# Nanobody design against a VRR-NUC domain-containing protein

The target was a VRR-NUC domain-containing protein from Bacillota.

Target sequence: MRERDVESYLKTNIERIGGMCLKFVSPGKSGVPDRICLLPNGRQFFVELKAPGKKLTALQRKVKKQFMQLGHTVFVADCKKEVDEIIDYVTGRWPE

Starting nanobody, numbered sequentially rather than by an antibody scheme: EVQLVESGGRLVRTGGSLRLSCAASGRILSDTLMGWFRQAPGKEREVVAAINWGLGIAWHADFVKGRFTISRDNAKNTVYLQMNSLKPEDTAVYYCAARQLGTRGRSYLYWGQGTQVTVSS

Structure prediction before any mutation:
Amino acid sequence: MRERDVESYLKTNIERIGGMCLKFVSPGKSGVPDRICLLPNGRQFFVELKAPGKKLTALQRKVKKQFMQLGHTVFVADCKKEVDEIIDYVTGRWPE
Amino acid sequence: EVQLVESGGRLVRTGGSLRLSCAASGRILSDTLMGWFRQAPGKEREVVAAINWGLGIAWHADFVKGRFTISRDNAKNTVYLQMNSLKPEDTAVYYCAARQLGTRGRSYLYWGQGTQVTVSS
């Protein structure tokens, strides 16, 4: 499974719950998350996607920390299971 | 690491109202899911409601929908459970829980010690 497959799965599942999952690009800042996801009622979060088994780079970890310190949520996913956990979280459901 | 302390449990009459509080020590990260659970004597612990810390999106179990409301106050580092129209079957120890998403499917789960709610007829 490639990062592209995880990204596609994320996009599909965000759309299934009424959201939008868009590519996030910041030309002036390296290490920003790959995706911004928008949900109904003005809610949003970010997702950093990795190929299975790959970890965040040091820069990505720093940027994630910066975003979260400002109160913005950044999830990381490298497989479909982790995407499912994100969906549970953003719908407020306690995982079974 | 997060430590959770519940408070507010007491004896109330059927039809009454009660608000439970769960104070967290330490920083709650925006990717944390907070939940209320309950366990009556001789029964399994069951989820009552949950709320994600970063987005404030709440979920309530069907058996409490319309009667209980979970909320959070980021400034006070606190999660609440407002309980209205209480019934004797709501009698239980209520627990606060926090679940932080980890990487690669690992998550970290923290529990409070519980607070007793008793609903008399």

All structures here were modeled, so every effect on binding is a prediction rather than a measurement.

## Candidate 1: S30F and N52D

Assuming the binder acquired S30F and N52D, the complex was predicted to be far less stable. In the parent, S30 of CDR1 hydrogen-bonded to target T73, and N52 of CDR2 to the backbone of target Y89. The mutant could not be placed reliably, and neither mutation could be blamed separately. The starting design remained the parent.

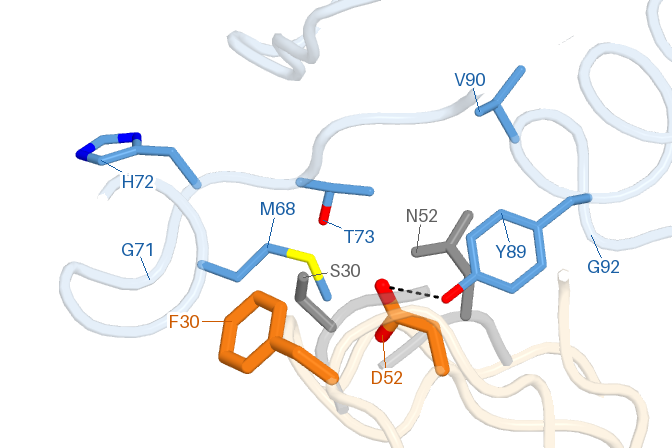
S30F and N52D near target T73 and Y89, with old side chains in gray, new ones in orange and target residues in blue. Throughout, dashed lines are the polar contacts of just the one model drawn; the text goes by what most predictions agree on, which may be fewer bonds.

## Candidate 2: I51L

I51L was expected to leave binding about as it was. I51 in CDR2 only grazed target G92, and leucine made no consistent contact, so reshaping this side chain probably mattered little to the interface. The mutation was not kept.

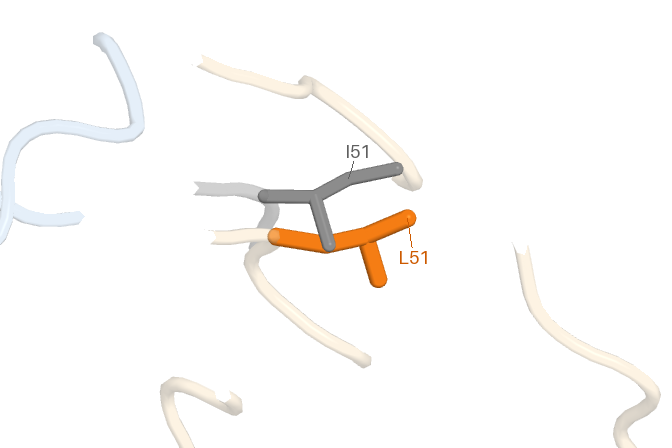
I51L, with no target residue near enough to be drawn.

## Candidate 3: R99D

Applied to the parent, R99D strongly disfavored predicted binding. R99 in CDR3 had rested against target W94 and P95, while the mutant had no dependable pose. A short, negative aspartate was plausibly a poor substitute for arginine, whose long chain and flat cationic tip suit an aromatic neighbor. R99 stayed.

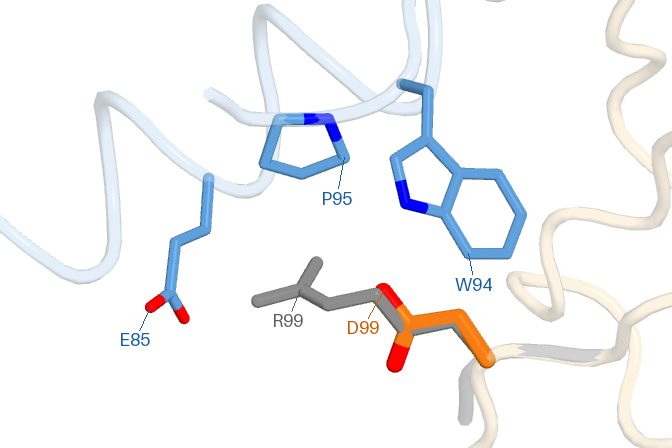
R99D laid onto the parent's pose, with target E85, W94 and P95.

## Candidate 4: M34V

As for M34V, the binder was predicted to bind about as well as before. Both side chains at this CDR1 position only brushed target W94. Binder L101 gained contact with target E85 while binder L33 lost contact with target Y89, changes that may have offset each other. The parent was retained.

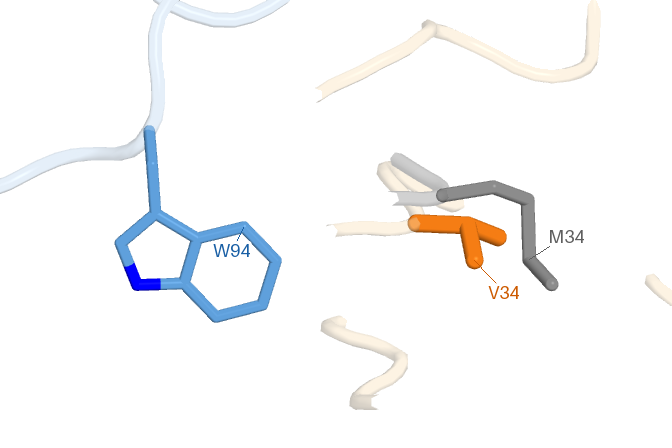
M34V beside target W94.

## Candidate 5: S30Q and L55Q

The prediction flagged S30Q with L55Q as a possible affinity loss. Binder S30 had hydrogen-bonded to target T73, and L55 in CDR2 had leaned on target V90 while its backbone bonded to target R43. Polar glutamine may suit the valine less well than leucine did, but the new pose was uncertain and the two effects could not be separated. Both mutations were dropped.

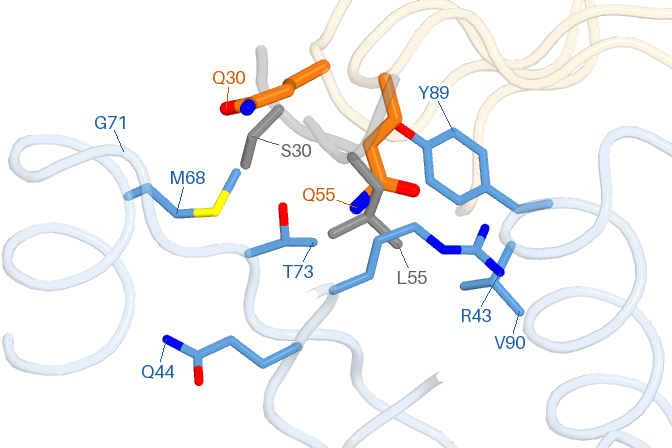
S30Q and L55Q with target R43, T73, Y89 and V90.

## Candidate 6: D31L and W59F

With D31L and W59F in the binder, the modeled complex was much less stable. D31 in CDR1 had contacted target M68, and W59 in CDR2 had covered target G92 and R93. No trustworthy pose emerged, so the contacts could not show whether the new hydrophobic side chain, the smaller ring or both were responsible. Neither was kept.

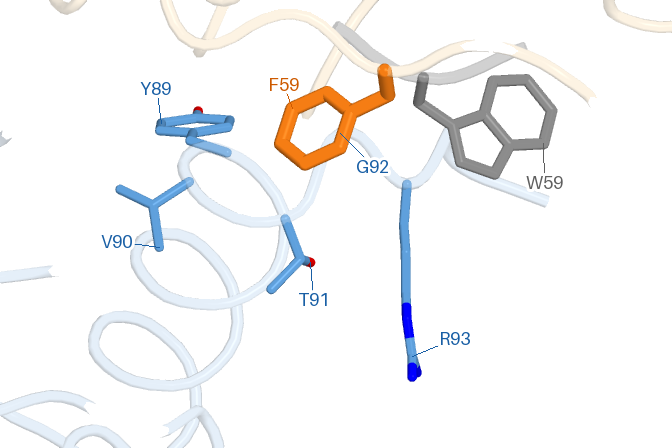
W59F beside the target stretch from Y89 to R93.

## Candidate 7: L29F and S30L

L29F with S30L was expected to leave binding essentially unchanged. In CDR1, position 29 lost its faint contact with target M68. L30 gave up serine's hydrogen bond to target T73 but nestled against target M68, G71, H72 and T73, keeping its backbone bond to target Y89. The added packing may have compensated for the lost bond. The pair was not carried forward.

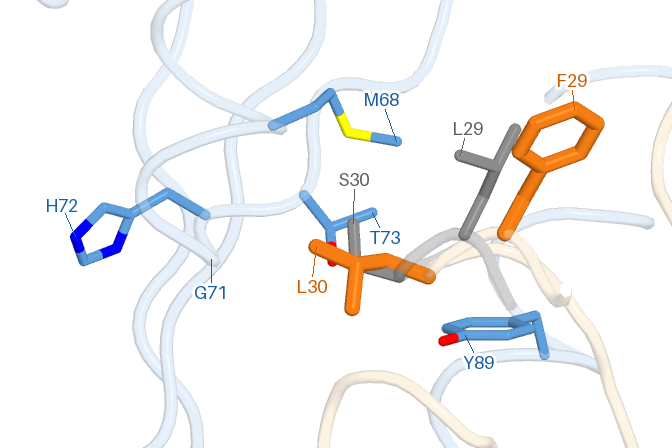
L29F and S30L with target M68, G71, H72, T73 and Y89.

## Candidate 8: A98I

Applied to the parent, A98I was computed to be roughly binding-neutral. The larger CDR3 side chain still only skimmed target W94, suggesting that its extra bulk added little to the interface. Binder D31 also lost contact with target M68, at no evident cost. A98 was retained.

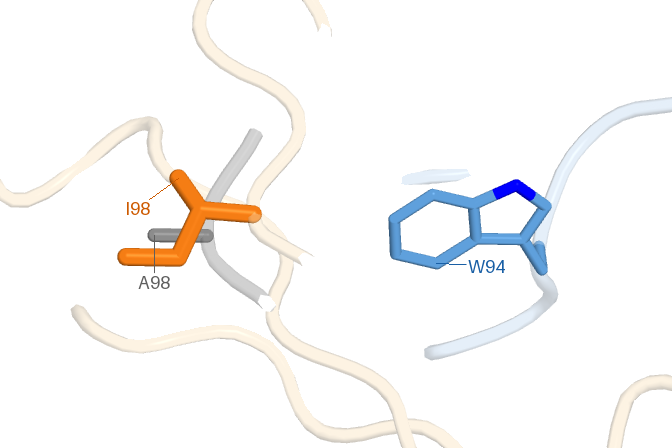
A98I near target W94.

## Candidate 9: A98I and T103K

As for A98I with T103K, predicted binding ended up about where it had been. In CDR3, position 98 again had only marginal contact with target W94, and neither threonine nor lysine at 103 engaged the target steadily. The new positive charge apparently found no partner, and the parent stood.

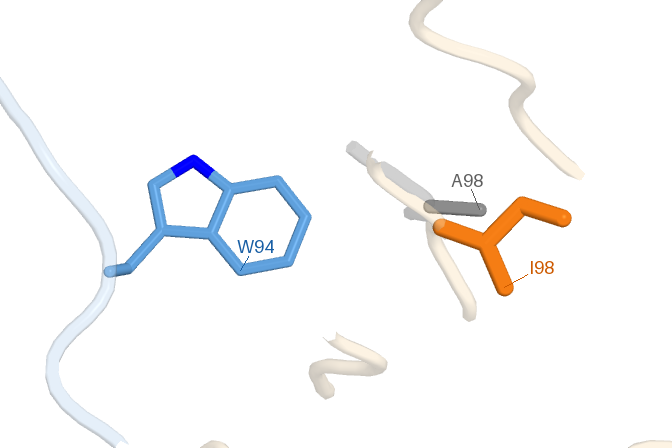
A98I, one of this candidate's mutations, with target W94.

## Candidate 10: S30D

S30D was flagged for a possible loss of predicted affinity. Binder S30 had hydrogen-bonded to target T73 and, through its backbone, to target Y89; the mutant's placement was unreliable. Because leucine had been tolerated here alongside L29F, losing the hydroxyl seemed an insufficient explanation. The cost of partly burying a charge was a more plausible one. S30 stayed.

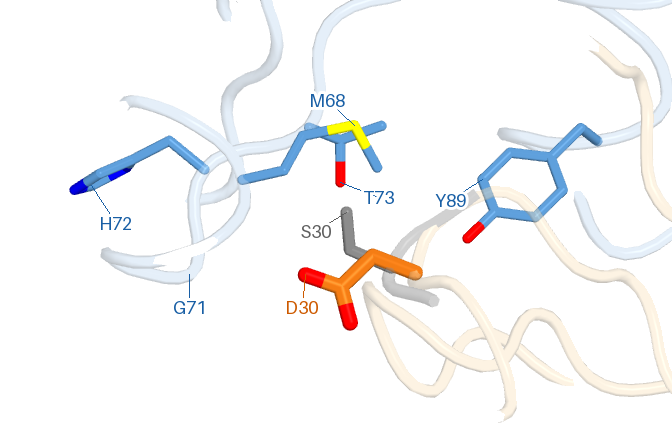
S30D among target M68, H72, T73 and Y89.

## Candidate 11: A50T

Assuming the binder acquired A50T, the complex was predicted to be about as stable as before. This CDR2 position exchanged contact with target W94 for a hydrogen bond to the backbone of target G92. Binder L55 gained contact with target Y89, but binder I57 and W59 lost target T91 and R93, respectively. The trade appeared even and was not adopted.

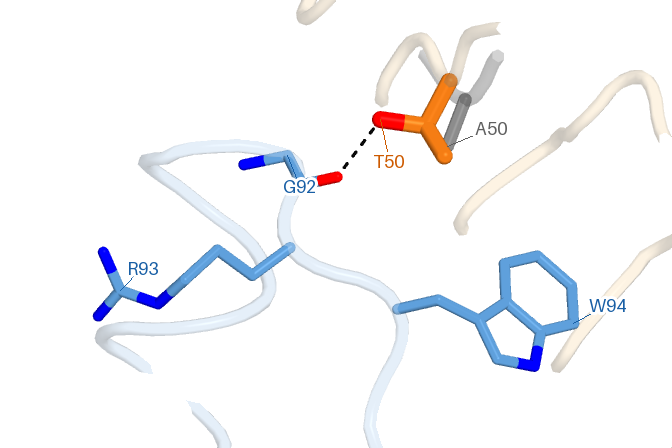
A50T with target G92, R93 and W94.

## Candidate 12: T103S

T103S was expected to make little difference to binding. T103 in CDR3 had no persistent target contact, and serine reached only the edge of target E82, probably too lightly to matter. Binder L101 meanwhile lost contact with target Y89. The parent was unchanged.

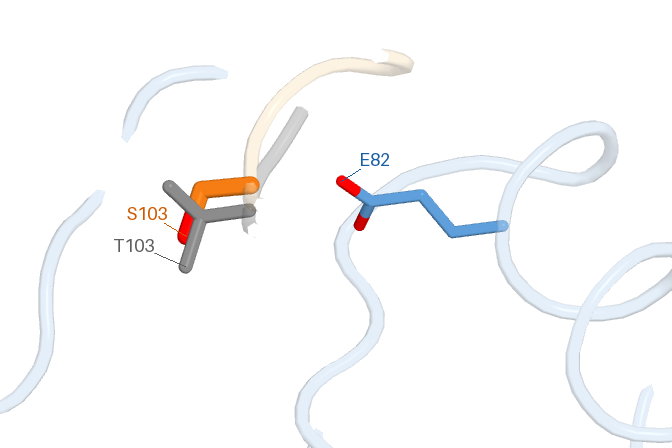
T103S near target E82.

## Candidate 13: G54N

Applied to the parent, G54N was about neutral for modeled binding. The backbone of G54 in CDR2 had hydrogen-bonded to target Y89, whereas asparagine bonded to target T73. Binder S30 lost its own bond to that threonine, and binder D31 lost contact with target M68. The amide seemed to replace interactions rather than add to them, and it was not kept.

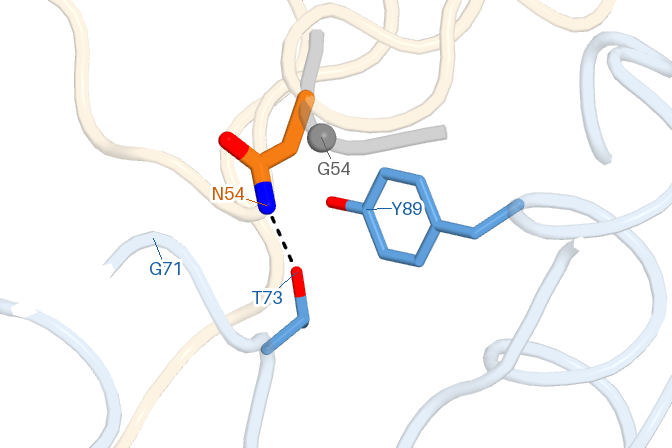
G54N with target G71, T73 and Y89.

## Candidate 14: D31N and T32Y

As for D31N with T32Y, the binder was predicted to bind better. In CDR1, N31 kept the contact with target M68 and added target F75, while Y32, like threonine, only grazed target Y89. Elsewhere, binder L55 gained contact with target Y89, and binder R104 met target V76 and hydrogen-bonded to the backbone of target K54.

A neutral amide may sit more comfortably than a carboxylate beside methionine and phenylalanine, though the tyrosine could have helped indirectly by adjusting the loops. Neither mutation was tested alone. Both were carried forward in the new parent.

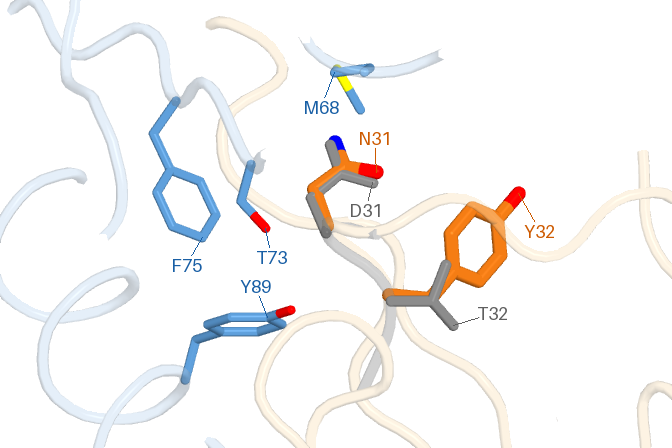
D31N and T32Y with target M68, T73, F75 and Y89.

## Candidate 15: G54M and G105R

The prediction marked G54M with G105R as a possible affinity loss. M54 in CDR2 kept the backbone bond to target Y89 and spread over target T73, F75, Y89 and V90. R105 in CDR3 lost glycine's backbone hydrogen bond to target E82 and found no stable replacement.

The pose also shifted. Binder A50 and W59 gained contact with target W94, and the backbone of binder Y32 bonded to target Y89. However, binder L33 and F37 lost target G92 and W94, respectively, and binder L55 lost its backbone bond to target R43. Bulk at one or both glycines may have disturbed the wider fit. The pair was discarded.

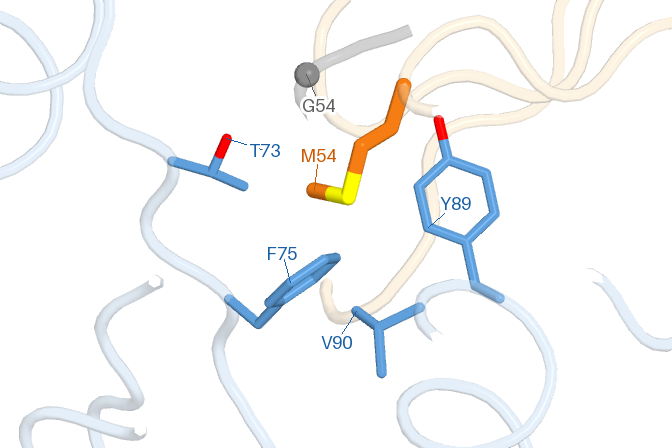
G54M with target T73, F75, Y89 and V90.

## Candidate 16: W59L

Once the binder acquired W59L, the complex was predicted to be more stable. Leucine preserved this CDR2 position's contacts with target G92 and R93, and nearby binder I57 gained target V90. The smaller aliphatic side chain may have let CDR2 settle more closely against the target. W59L joined D31N and T32Y in the parent.

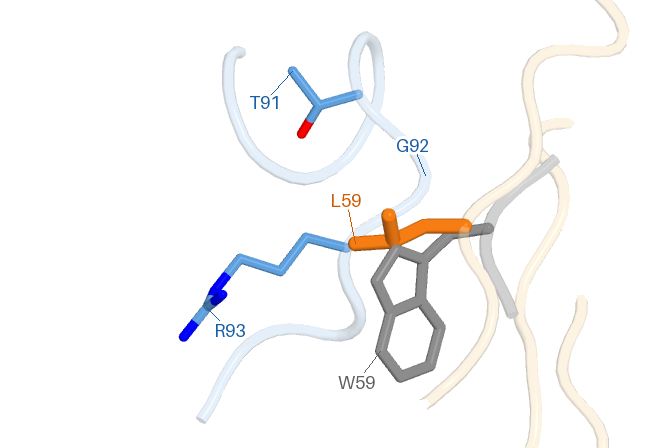
W59L beside target T91, G92 and R93.

## Candidate 17: N52S and R104G

N52S with R104G was expected to improve binding. S52 in CDR2 still touched target Y89 but lacked asparagine's hydrogen bond to its backbone. In CDR3, removing R104 cost a salt bridge with target D78, a bond to the backbone of target K54, and packing against target V76 and D78. Instead, the G104 backbone hydrogen-bonded to the backbone of target V76 and to target E82. Binder L101 and the backbone of binder G102 also engaged target E85.

Glycine's small size and flexibility may have let CDR3 lie close enough for these main-chain bonds, although its contribution was not separated from that of N52S. Both mutations were kept.

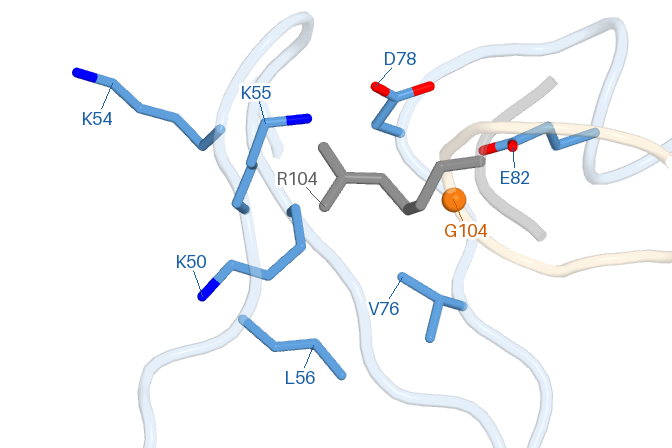
R104G with target K54, V76, D78 and E82.

## The resulting design

Candidate 17 was the best design overall. It carried D31N, T32Y, N52S, W59L and R104G, had a confidently modeled interface, and was predicted to bind far better than the starting nanobody.

Final sequence: EVQLVESGGRLVRTGGSLRLSCAASGRILSNYLMGWFRQAPGKEREVVAAISWGLGIALHADFVKGRFTISRDNAKNTVYLQMNSLKPEDTAVYYCAARQLGTGGRSYLYWGQGTQVTVSS

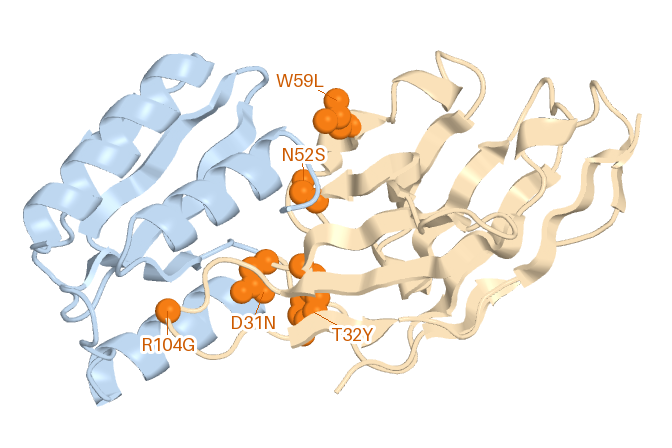
The whole final complex, with the target in pale blue, the binder in pale orange and side chains that differ from the start as orange spheres.

## What the predictions favored

The favored interface centered on the target stretch from Y89 to P95. Binder L33, F37, A97, R99 and L109 surrounded target W94 with largely nonpolar surface, and the long arginine at 99 was strongly preferred to aspartate. Aliphatic binder residues L55, I57 and L59 covered target R43 and Y89 through R93, with leucine preferred to tryptophan at 59.

In CDR1, the predictions favored uncharged side chains facing target M68, T73 and F75: serine at binder position 30, where leucine was tolerated alongside L29F, and asparagine at 31, which arrived together with T32Y. Elsewhere, the best design relied on small residues and backbone hydrogen bonds. Binder S52 and G54 sat against target Y89, while binder G102, G104 and G105 collectively bonded to target V76, E82 and E85, with binder L101 providing adjacent packing.

The predictions argued against aspartate at binder positions 30 and 99. They also disfavored S30F with N52D, S30Q with L55Q, D31L with W59F, and G54M with G105R, though only as pairs. Mutations at the weakly engaged binder positions 34, 51, 98 and 103 offered little, and a new local contact was no assurance of better predicted binding when others were lost in exchange.